# Designing a small binder for a KdsC family phosphatase

How does a small helical protein grip a surface that is partly greasy and partly charged? The target, a KdsC family phosphatase from Pseudomonadota, poses this problem at a site where helices, strands and loops meet. Hydrophobic side chains lie among acidic and basic ones, and any polar group that a binder covers needs a partner to replace the water it loses.

All structures and binding changes here come from a computational model that assesses predicted interfaces, and none is measured.

Target sequence: MTDVDGVLTNGYLYYTEQGESLKCFHARDGLGIRMLIEAGVHIAVISGRDSSVLRRRLADLGIYNYRLGVKDKKAACIEIMTELAIKKNNVLTVGDDTIDLPAFSCCGLSVAVADAPEYIKSVADITLRTCGGDGAFRELSDMILESKGKRDVYAHPDVFLSHIKSIQQ

Starting binder, 83 residues: SRPMRRFRRKTLRFLKKGIDDPDFDDRNRRLMRRLYDVLKPIFDGGDENFEEARRIILAALPELSPVAQIAFLYLMDDYERAQ

The predicted pose of the binder on its target:
Amino acid sequence: MTDVDGVLTNGYLYYTEQGESLKCFHARDGLGIRMLIEAGVHIAVISGRDSSVLRRRLADLGIYNYRLGVKDKKAACIEIMTELAIKKNNVLTVGDDTIDLPAFSCCGLSVAVADAPEYIKSVADITLRTCGGDGAFRELSDMILESKGKRDVYAHPDVFLSHIKSIQQ
Amino acid sequence: SRPMRRFRRKTLRFLKKGIDDPDFDDRNRRLMRRLYDVLKPIFDGGDENFEEARRIILAALPELSPVAQIAFLYLMDDYERAQ
Repeated sequence: MTDVDGVLTNGYLYYTEQGESLKCFHARDGLGIRMLIEAGVHIAVISGRDSSVLRRRLADLGIYNYRLGVKDKKAACIEIMTELAIKKNNVLTVGDDTIDLPAFSCCGLSVAVADAPEYIKSVADITLRTCGGDGAFRELSDMILESKGKRDVYAHPDVFLSHIKSIQQ
Repeated sequence: SRPMRRFRRKTLRFLKKGIDDPDFDDRNRRLMRRLYDVLKPIFDGGDENFEEARRIILAALPELSPVAQIAFLYLMDDYERAQ
């Protein structure tokens, strides 16, 4: 499971009088997400915010399991785990700030981005080297694929093309 | 060294968290307890024991849960990058 603002983005919010109008996503995170999905990893998004921009990005990436505009990330996390019949020891959560602490408490592995506040990084199980919105999720996805023995899929063009039917970033 | 102290701290804390968590299955908790009991004396015994700790973790790795495998691979890589 992953947060959006401060994880897939650098945390900046771009507003007009119409509300949030832009989000800036890193293209390498998108490929990392697609590679995880192709490897059979379930991707879920839990966000305290909801916008048409976010929904469009999720659709482009093929992410259909999400909870947007959420105040209680722990409840959302538990609901998703129950829906997928997945136990805590198979679930990791990526976050950047205090509102992610409830989700950290219900997952087997908590992950902070490099630019999270120190008090968040100190309680997370691991801290990424990359800042949110700067490829942090790609760093994590590469490690997940390595642990599953899938690293060679994307390091060898012929193998990569045979395993991946469509990629959007 | 600071990279070693961070590695010790994060590793032992992650193991303790898993051991104490009733939502983890009993097999994983027993494995993590065993690993904690082996690693803690090694960490307490000196500064130059990373390679011994690494060998022990790698030997246990295939039987650990997916999240534990990710965690330990990352923690070992974090130490190695600091070298």

At the start, the binder's first helix lies along target residues Lys121 to Asp125, a binder loop reaches the target's Lys88, and the fourth helix covers the target's Leu109, Ile126 and Met143. Each variant is built on and compared with the template, meaning the best design so far.

## Variant 1: R13K+F14Y

Might the R13K+F14Y variant be expected to bind the target more poorly?

Prediction: No; binding should be similar, and the template stays.

In the first helix, Arg13 hydrogen-bonds to the target backbone at Ser122, Val123 and Ala124, whereas lysine keeps only the Ser122 bond. Tyr14 preserves phenylalanine's contacts with the target's Leu109 and Asp125 and adds a hydrogen bond to the Gly108 backbone. The gain and loss may offset each other.

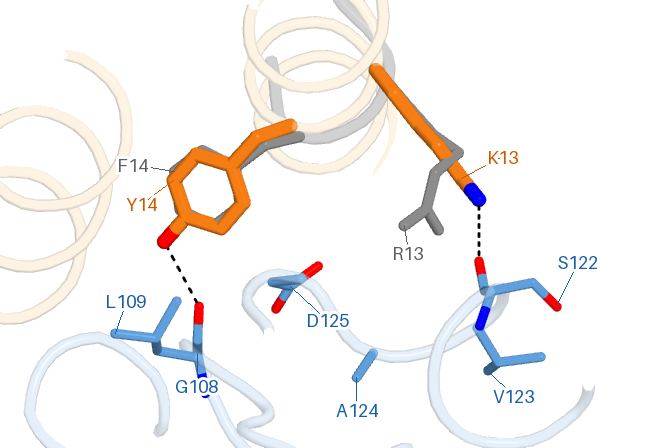
R13K+F14Y near target Gly108, Leu109 and Ser122 to Asp125, with old side chains gray, new ones orange and target residues blue. These views use one predicted model apiece and draw its polar contacts as dashes; a bond that most other predictions lack is treated as absent in the text.

## Variant 2: K17G+P66I

Would K17G+P66I disrupt predicted binding to the target?

Prediction: Yes, modelled binding weakens, so the variant is dropped.

Lys17, in the first helix, forms a salt bridge with the target's Asp125. Glycine loses it and also tends to loosen helices. At the start of the fourth helix, Ile66 keeps proline's contact with the target's Asn90 and reaches Ser147. The missing charge pair is a plausible cause, though the changes are not separated.

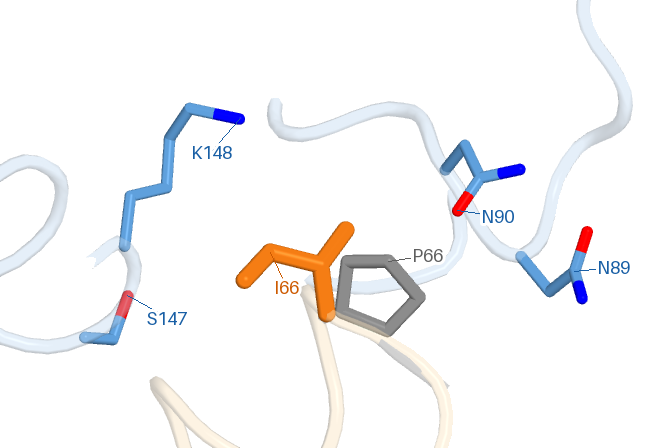
P66I beside target Asn89, Asn90, Ser147 and Lys148.

## Variant 3: S65T

With S65T, is the binder predicted to become less sticky toward the target?

Prediction: No, it should be about equally sticky, and Ser65 stays.

This loop residue rests against the target's Asn89 as either serine or threonine. Both are small and carry a hydroxyl, and the added methyl group seems to matter little.

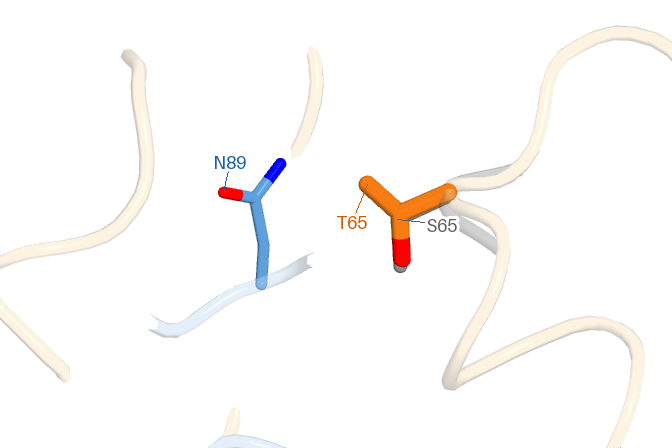
S65T beside target Asn89.

## Variant 4: K17I+P66A

Does K17I+P66A reduce the binder's computed affinity for the target?

Prediction: Yes, computed affinity falls, and the template is unchanged.

Ile17 only grazes the target's Asp125 and cannot pair with its charge. Ala66 gives up most of proline's contact with the target's Asn90, and the binder's Arg13 loses its bond to the Ser122 backbone. Losing Lys17 again accompanies a setback, but again position 66 changes too.

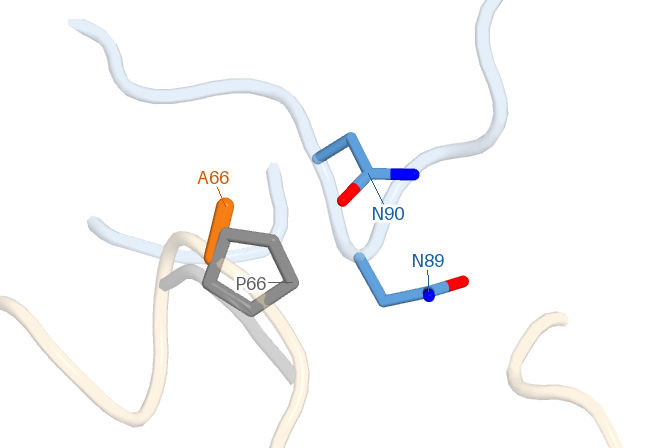
P66A near target Asn89 and Asn90.

## Variant 5: L75W

Should the L75W variant bind the target less or more avidly than the template?

Prediction: About equally avidly, so Leu75 is retained.

Leu75, in the fourth helix, lies against the target's Ile126. Tryptophan instead meets Asp125 and hydrogen-bonds to its backbone, while the binder's neighboring Tyr74 loses contact with Leu128 and its bond to Glu139. The larger ring appears to exchange interactions without net benefit.

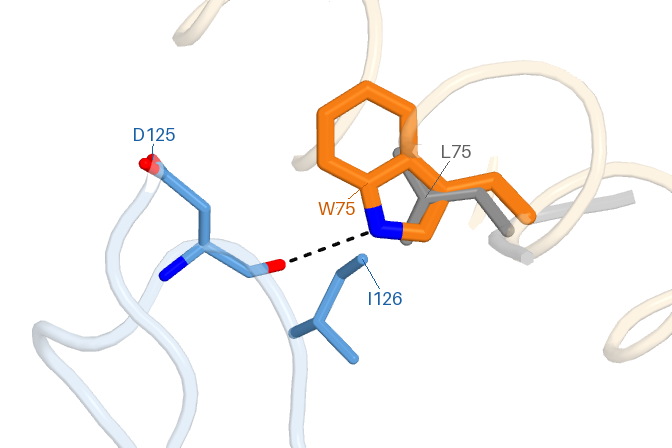
L75W beside target Asp125 and Ile126.

## Variant 6: S65D+V67W

Is the S65D+V67W variant predicted to be an improvement on the template?

Prediction: Yes, an improvement, and it becomes the template.

Val67, in the fourth helix, touches the target's Asn89 to Val91, Gly108 and Leu109. Tryptophan leaves Asn89 and Gly108 but reaches the hydrophobic Leu92 and Ile144, and hydrogen-bonds to the Asn90 backbone. Asp65 makes less contact with Asn89 than serine does, and the binder's Arg6 gains a salt bridge with the target's Glu118. Tryptophan's mix of burial and hydrogen bonding may help, but the credit belongs to the pair.

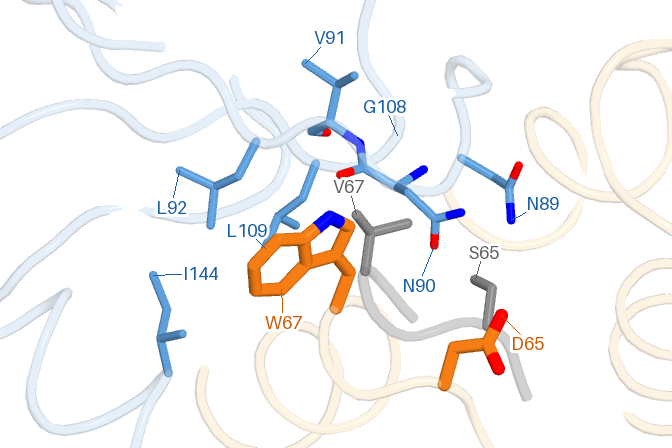
S65D+V67W with target Asn89 to Leu92, Gly108, Leu109 and Ile144.

## Variant 7: R81P

Might the R81P variant be expected to bind the target more poorly?

Prediction: Yes, far poorer binding is expected, and Arg81 stays.

Near the end of the fourth helix, Arg81 lies against the target's Arg129 despite their like charges. Proline loses this contact, and the binder's distant Arg6 loses its salt bridge with Glu118. Proline lacks the backbone NH that a helix needs, so distortion may contribute. The contacts alone hardly explain so large a drop.

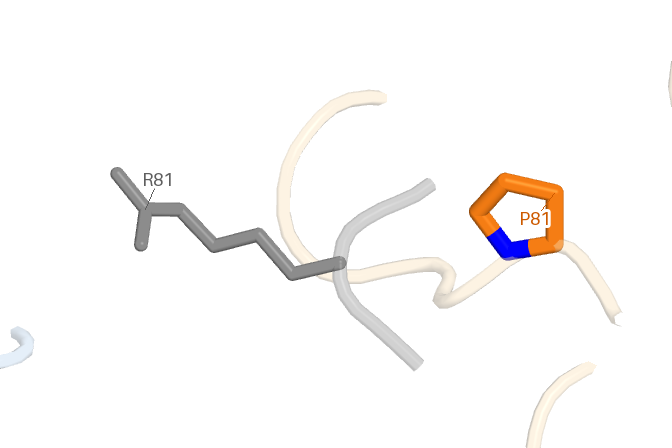
R81P, with the old binder laid onto the new pose and no target residue close enough to be drawn.

## Variant 8: K10M+L73S

Would K10M+L73S disrupt predicted binding to the target?

Prediction: Yes, modelled binding suffers, and neither change is kept.

Lys10, in the first helix, hydrogen-bonds to the target backbone at Lys121 and Ala124. Methionine has a similar length but no side-chain donor, and it merely brushes Ala124 and Asp125. In the fourth helix, Ser73 loses leucine's faint contact with the target's Met143. The lost hydrogen bonds seem the likelier cause, although serine may also weaken the helix.

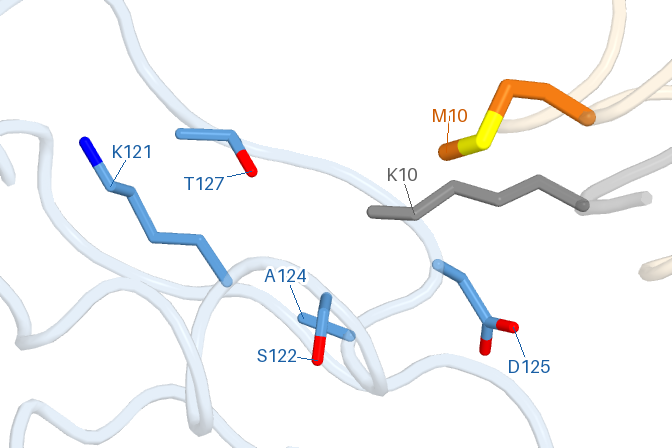
K10M near target Lys121, Ser122, Ala124, Asp125 and Thr127.

## Variant 9: K17F

With K17F, is the binder predicted to become less sticky toward the target?

Prediction: Yes, it should be less sticky, so Lys17 remains.

In this template, Lys17 pairs with the target's Asp125 and hydrogen-bonds to the Gly108 backbone. Phenylalanine finds no lasting contact. This change isolates the position and agrees with the glycine and isoleucine variants, suggesting that the spot calls for a positively charged donor.

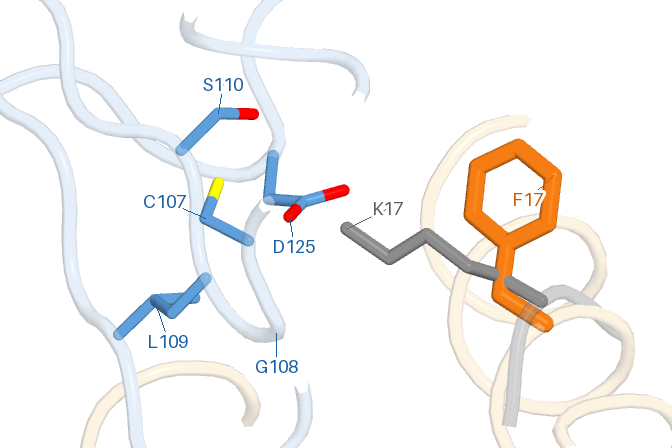
K17F near target Cys107 to Ser110 and Asp125.

## Variant 10: F24Y

Does F24Y reduce the binder's computed affinity for the target?

Prediction: No, computed affinity increases, and this is the new template.

Either ring at this loop position rests against the target's Asn89. A hydroxyl may suit these polar surroundings, but no new hydrogen bond appears, so the contacts leave the gain unexplained.

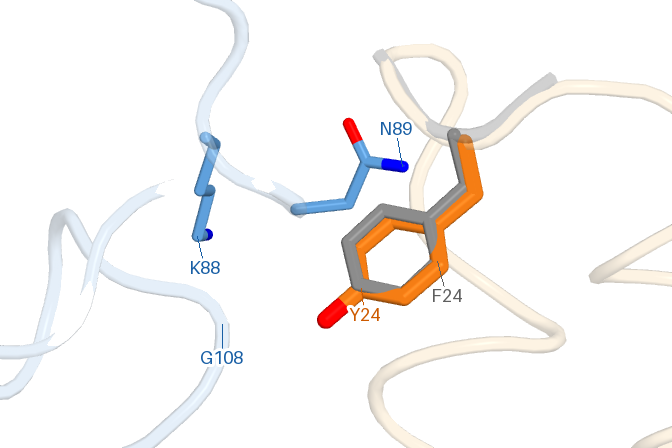
F24Y with target Lys88, Asn89 and Gly108.

## Variant 11: Y74R

Should the Y74R variant bind the target less or more avidly than the template?

Prediction: About equally avidly, and the template keeps Tyr74.

Tyr74, in the fourth helix, spans the target's Ile126 to Arg129 and Met143, and hydrogen-bonds to Glu139. Arginine retains the Ile126, Arg129 and Met143 contacts, bonds to the Thr127 backbone and forms a salt bridge with Glu139. Repulsion from the target's Arg129 and the lost Leu128 contact may offset that attraction.

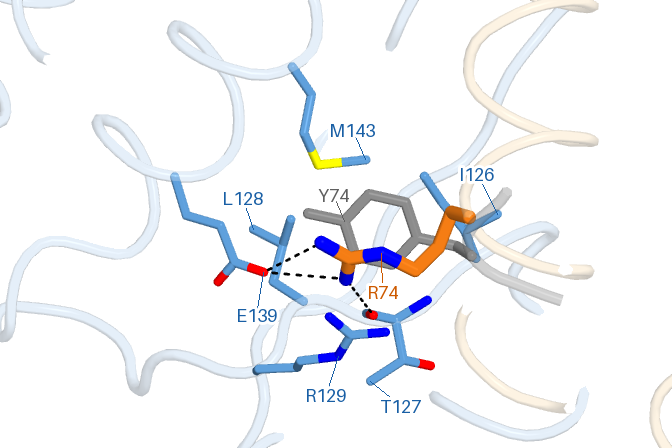
Y74R among target Ile126 to Arg129, Glu139 and Met143.

## Variant 12: E51R+W67N+Y74R

Is the E51R+W67N+Y74R variant predicted to be an improvement on the template?

Prediction: No, it is roughly equal and is not carried forward.

Position 51, in the third helix, makes no lasting target contact with either charge, and Arg74 behaves as before. Asn67 surrenders most of tryptophan's hydrophobic contacts but still touches the target's Leu109 and hydrogen-bonds to the backbone at Asn89 and Val91. Polar bonds here can apparently stand in for bulk.

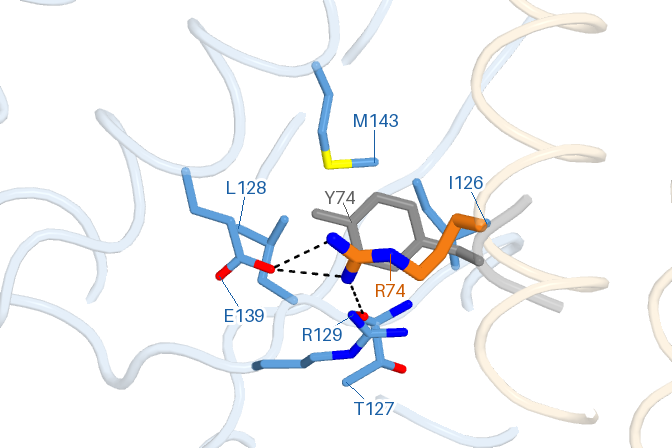
Y74R in the triple variant, with target Ile126 to Arg129, Glu139 and Met143.

## Variant 13: N28A+W67N+Y74R

Might the N28A+W67N+Y74R variant be expected to bind the target more poorly?

Prediction: No; it should bind better, and all three changes enter the template.

Asn67 and Arg74 repeat their contacts from the previous variant. In the second helix, Asn28 has no lasting target contact, and alanine only skims the target's Asn89. Nearby, the binder's Tyr24 now reaches Lys88 and Asp25 reaches Lys87. Alanine may let this loop settle against the target, but the previous variant also differs at position 51, so N28A is not cleanly isolated.

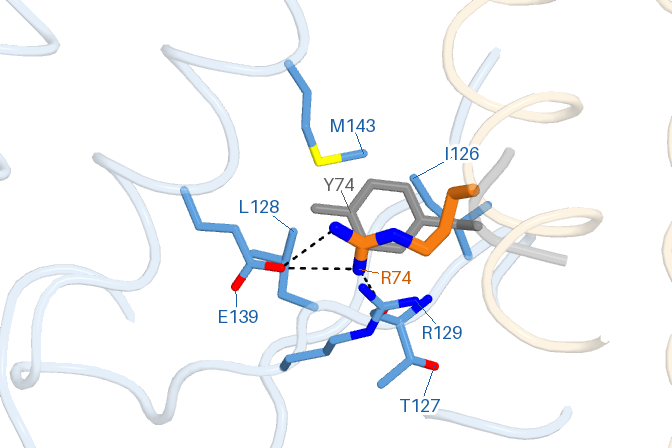
Y74R in the variant carrying N28A and W67N, with target Ile126 to Arg129, Glu139 and Met143.

## Variant 14: F72L

Would F72L disrupt predicted binding to the target?

Prediction: No, modelled binding looks undisturbed, and Phe72 stays.

Although position 72 is in the fourth helix, neither side chain engages the target. The binder's Lys10 loses its bond to the Ser122 backbone at no evident cost.

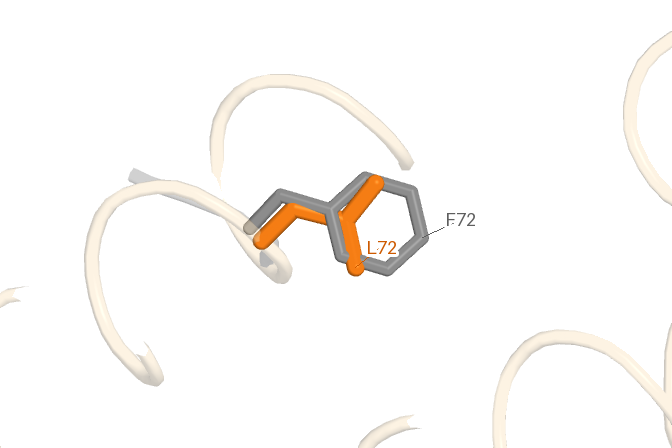
F72L, with no target residue close enough to be drawn.

## Variant 15: D23L+F43A+P66A

With D23L+F43A+P66A, is the binder predicted to become less sticky toward the target?

Prediction: No, it should be about equally sticky, and the template stands.

In the loop, Leu23 keeps aspartate's contact with the target's Lys88 and adds a hydrogen bond between their backbones, while the binder's Asp25 leaves Lys87. Position 43, in the second helix, stays clear of the target, and either residue at 66 only grazes Ser147. Tolerance of P66A here points further toward Lys17 as the loss that matters in variant 4.

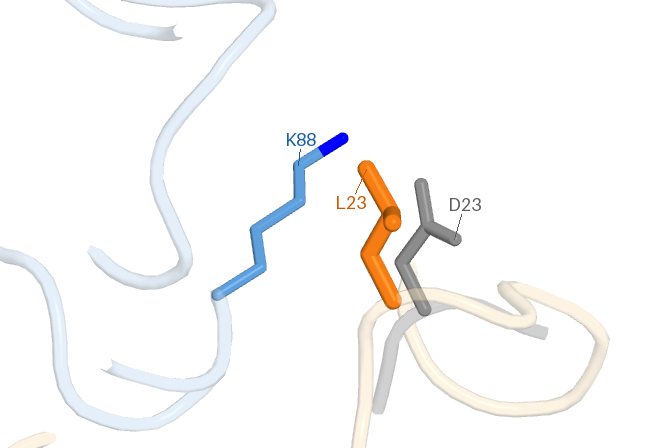
D23L beside target Lys88.

## Variant 16: R54K+I56V

Does R54K+I56V reduce the binder's computed affinity for the target?

Prediction: No, computed affinity seems steady, and the template is retained.

Both changes are conservative and lie in the third helix, with no lasting target contact before or after, which probably explains their neutrality.

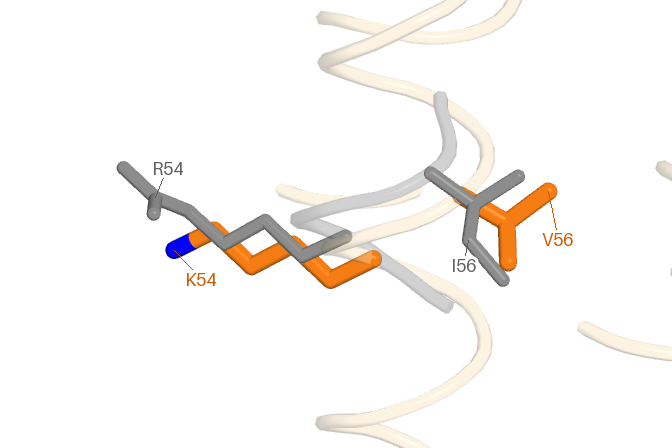
R54K+I56V, with no target residue close enough to be drawn.

## The resulting design

The best design is variant 13, which differs from the start by F24Y+N28A+S65D+V67N+Y74R. It is predicted to bind far better than the starting binder, and its interface is modelled with confidence.

Final sequence: SRPMRRFRRKTLRFLKKGIDDPDYDDRARRLMRRLYDVLKPIFDGGDENFEEARRIILAALPELDPNAQIAFLRLMDDYERAQ

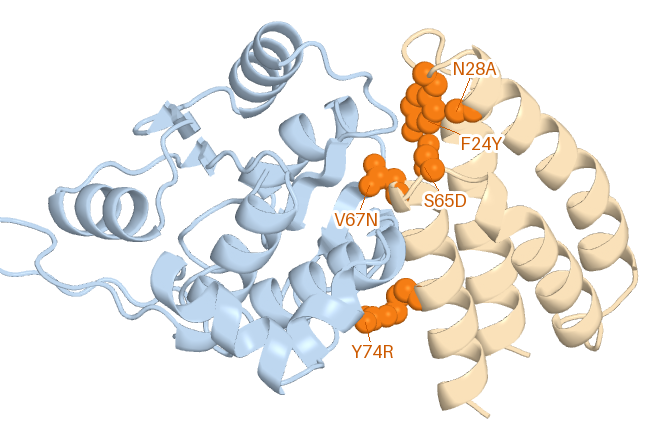
The whole final complex, with the target pale blue, the binder pale orange and side chains that differ from the start as orange spheres.

## What this target wants

Along the binder's first helix, the predictions favor long, positively charged donors. Lys17 has the clearest support, pairing with the target's Asp125 and the Gly108 backbone. Lys10 and Arg13 bond to the target backbone between Lys121 and Ala124.

Facing the target's Lys87 to Asn89, they favor a largely polar loop, with Asp21 pairing with Lys88 and tyrosine preferred to phenylalanine at 24. Ala28 and Asp65 belong to favored combinations, though neither is tested alone.

On the fourth helix, Ile70 and Leu75 supply hydrophobic contact, the first with the target's Leu109, Met143 and Ile144 and the second with Ile126. Position 67 accepts tryptophan or asparagine, both of which touch Leu109 and bond to nearby target backbone. Position 74 suits tyrosine or arginine, each able to cover Met143 and reach Glu139. The binder's Asp77 and Asp78 form salt bridges with the target's Arg129, with Arg81 alongside.

The predictions argue against glycine or hydrophobic residues at 17, against K10M+L73S and, most strongly, against proline at 81. Conservative changes away from the interface offer little predicted gain.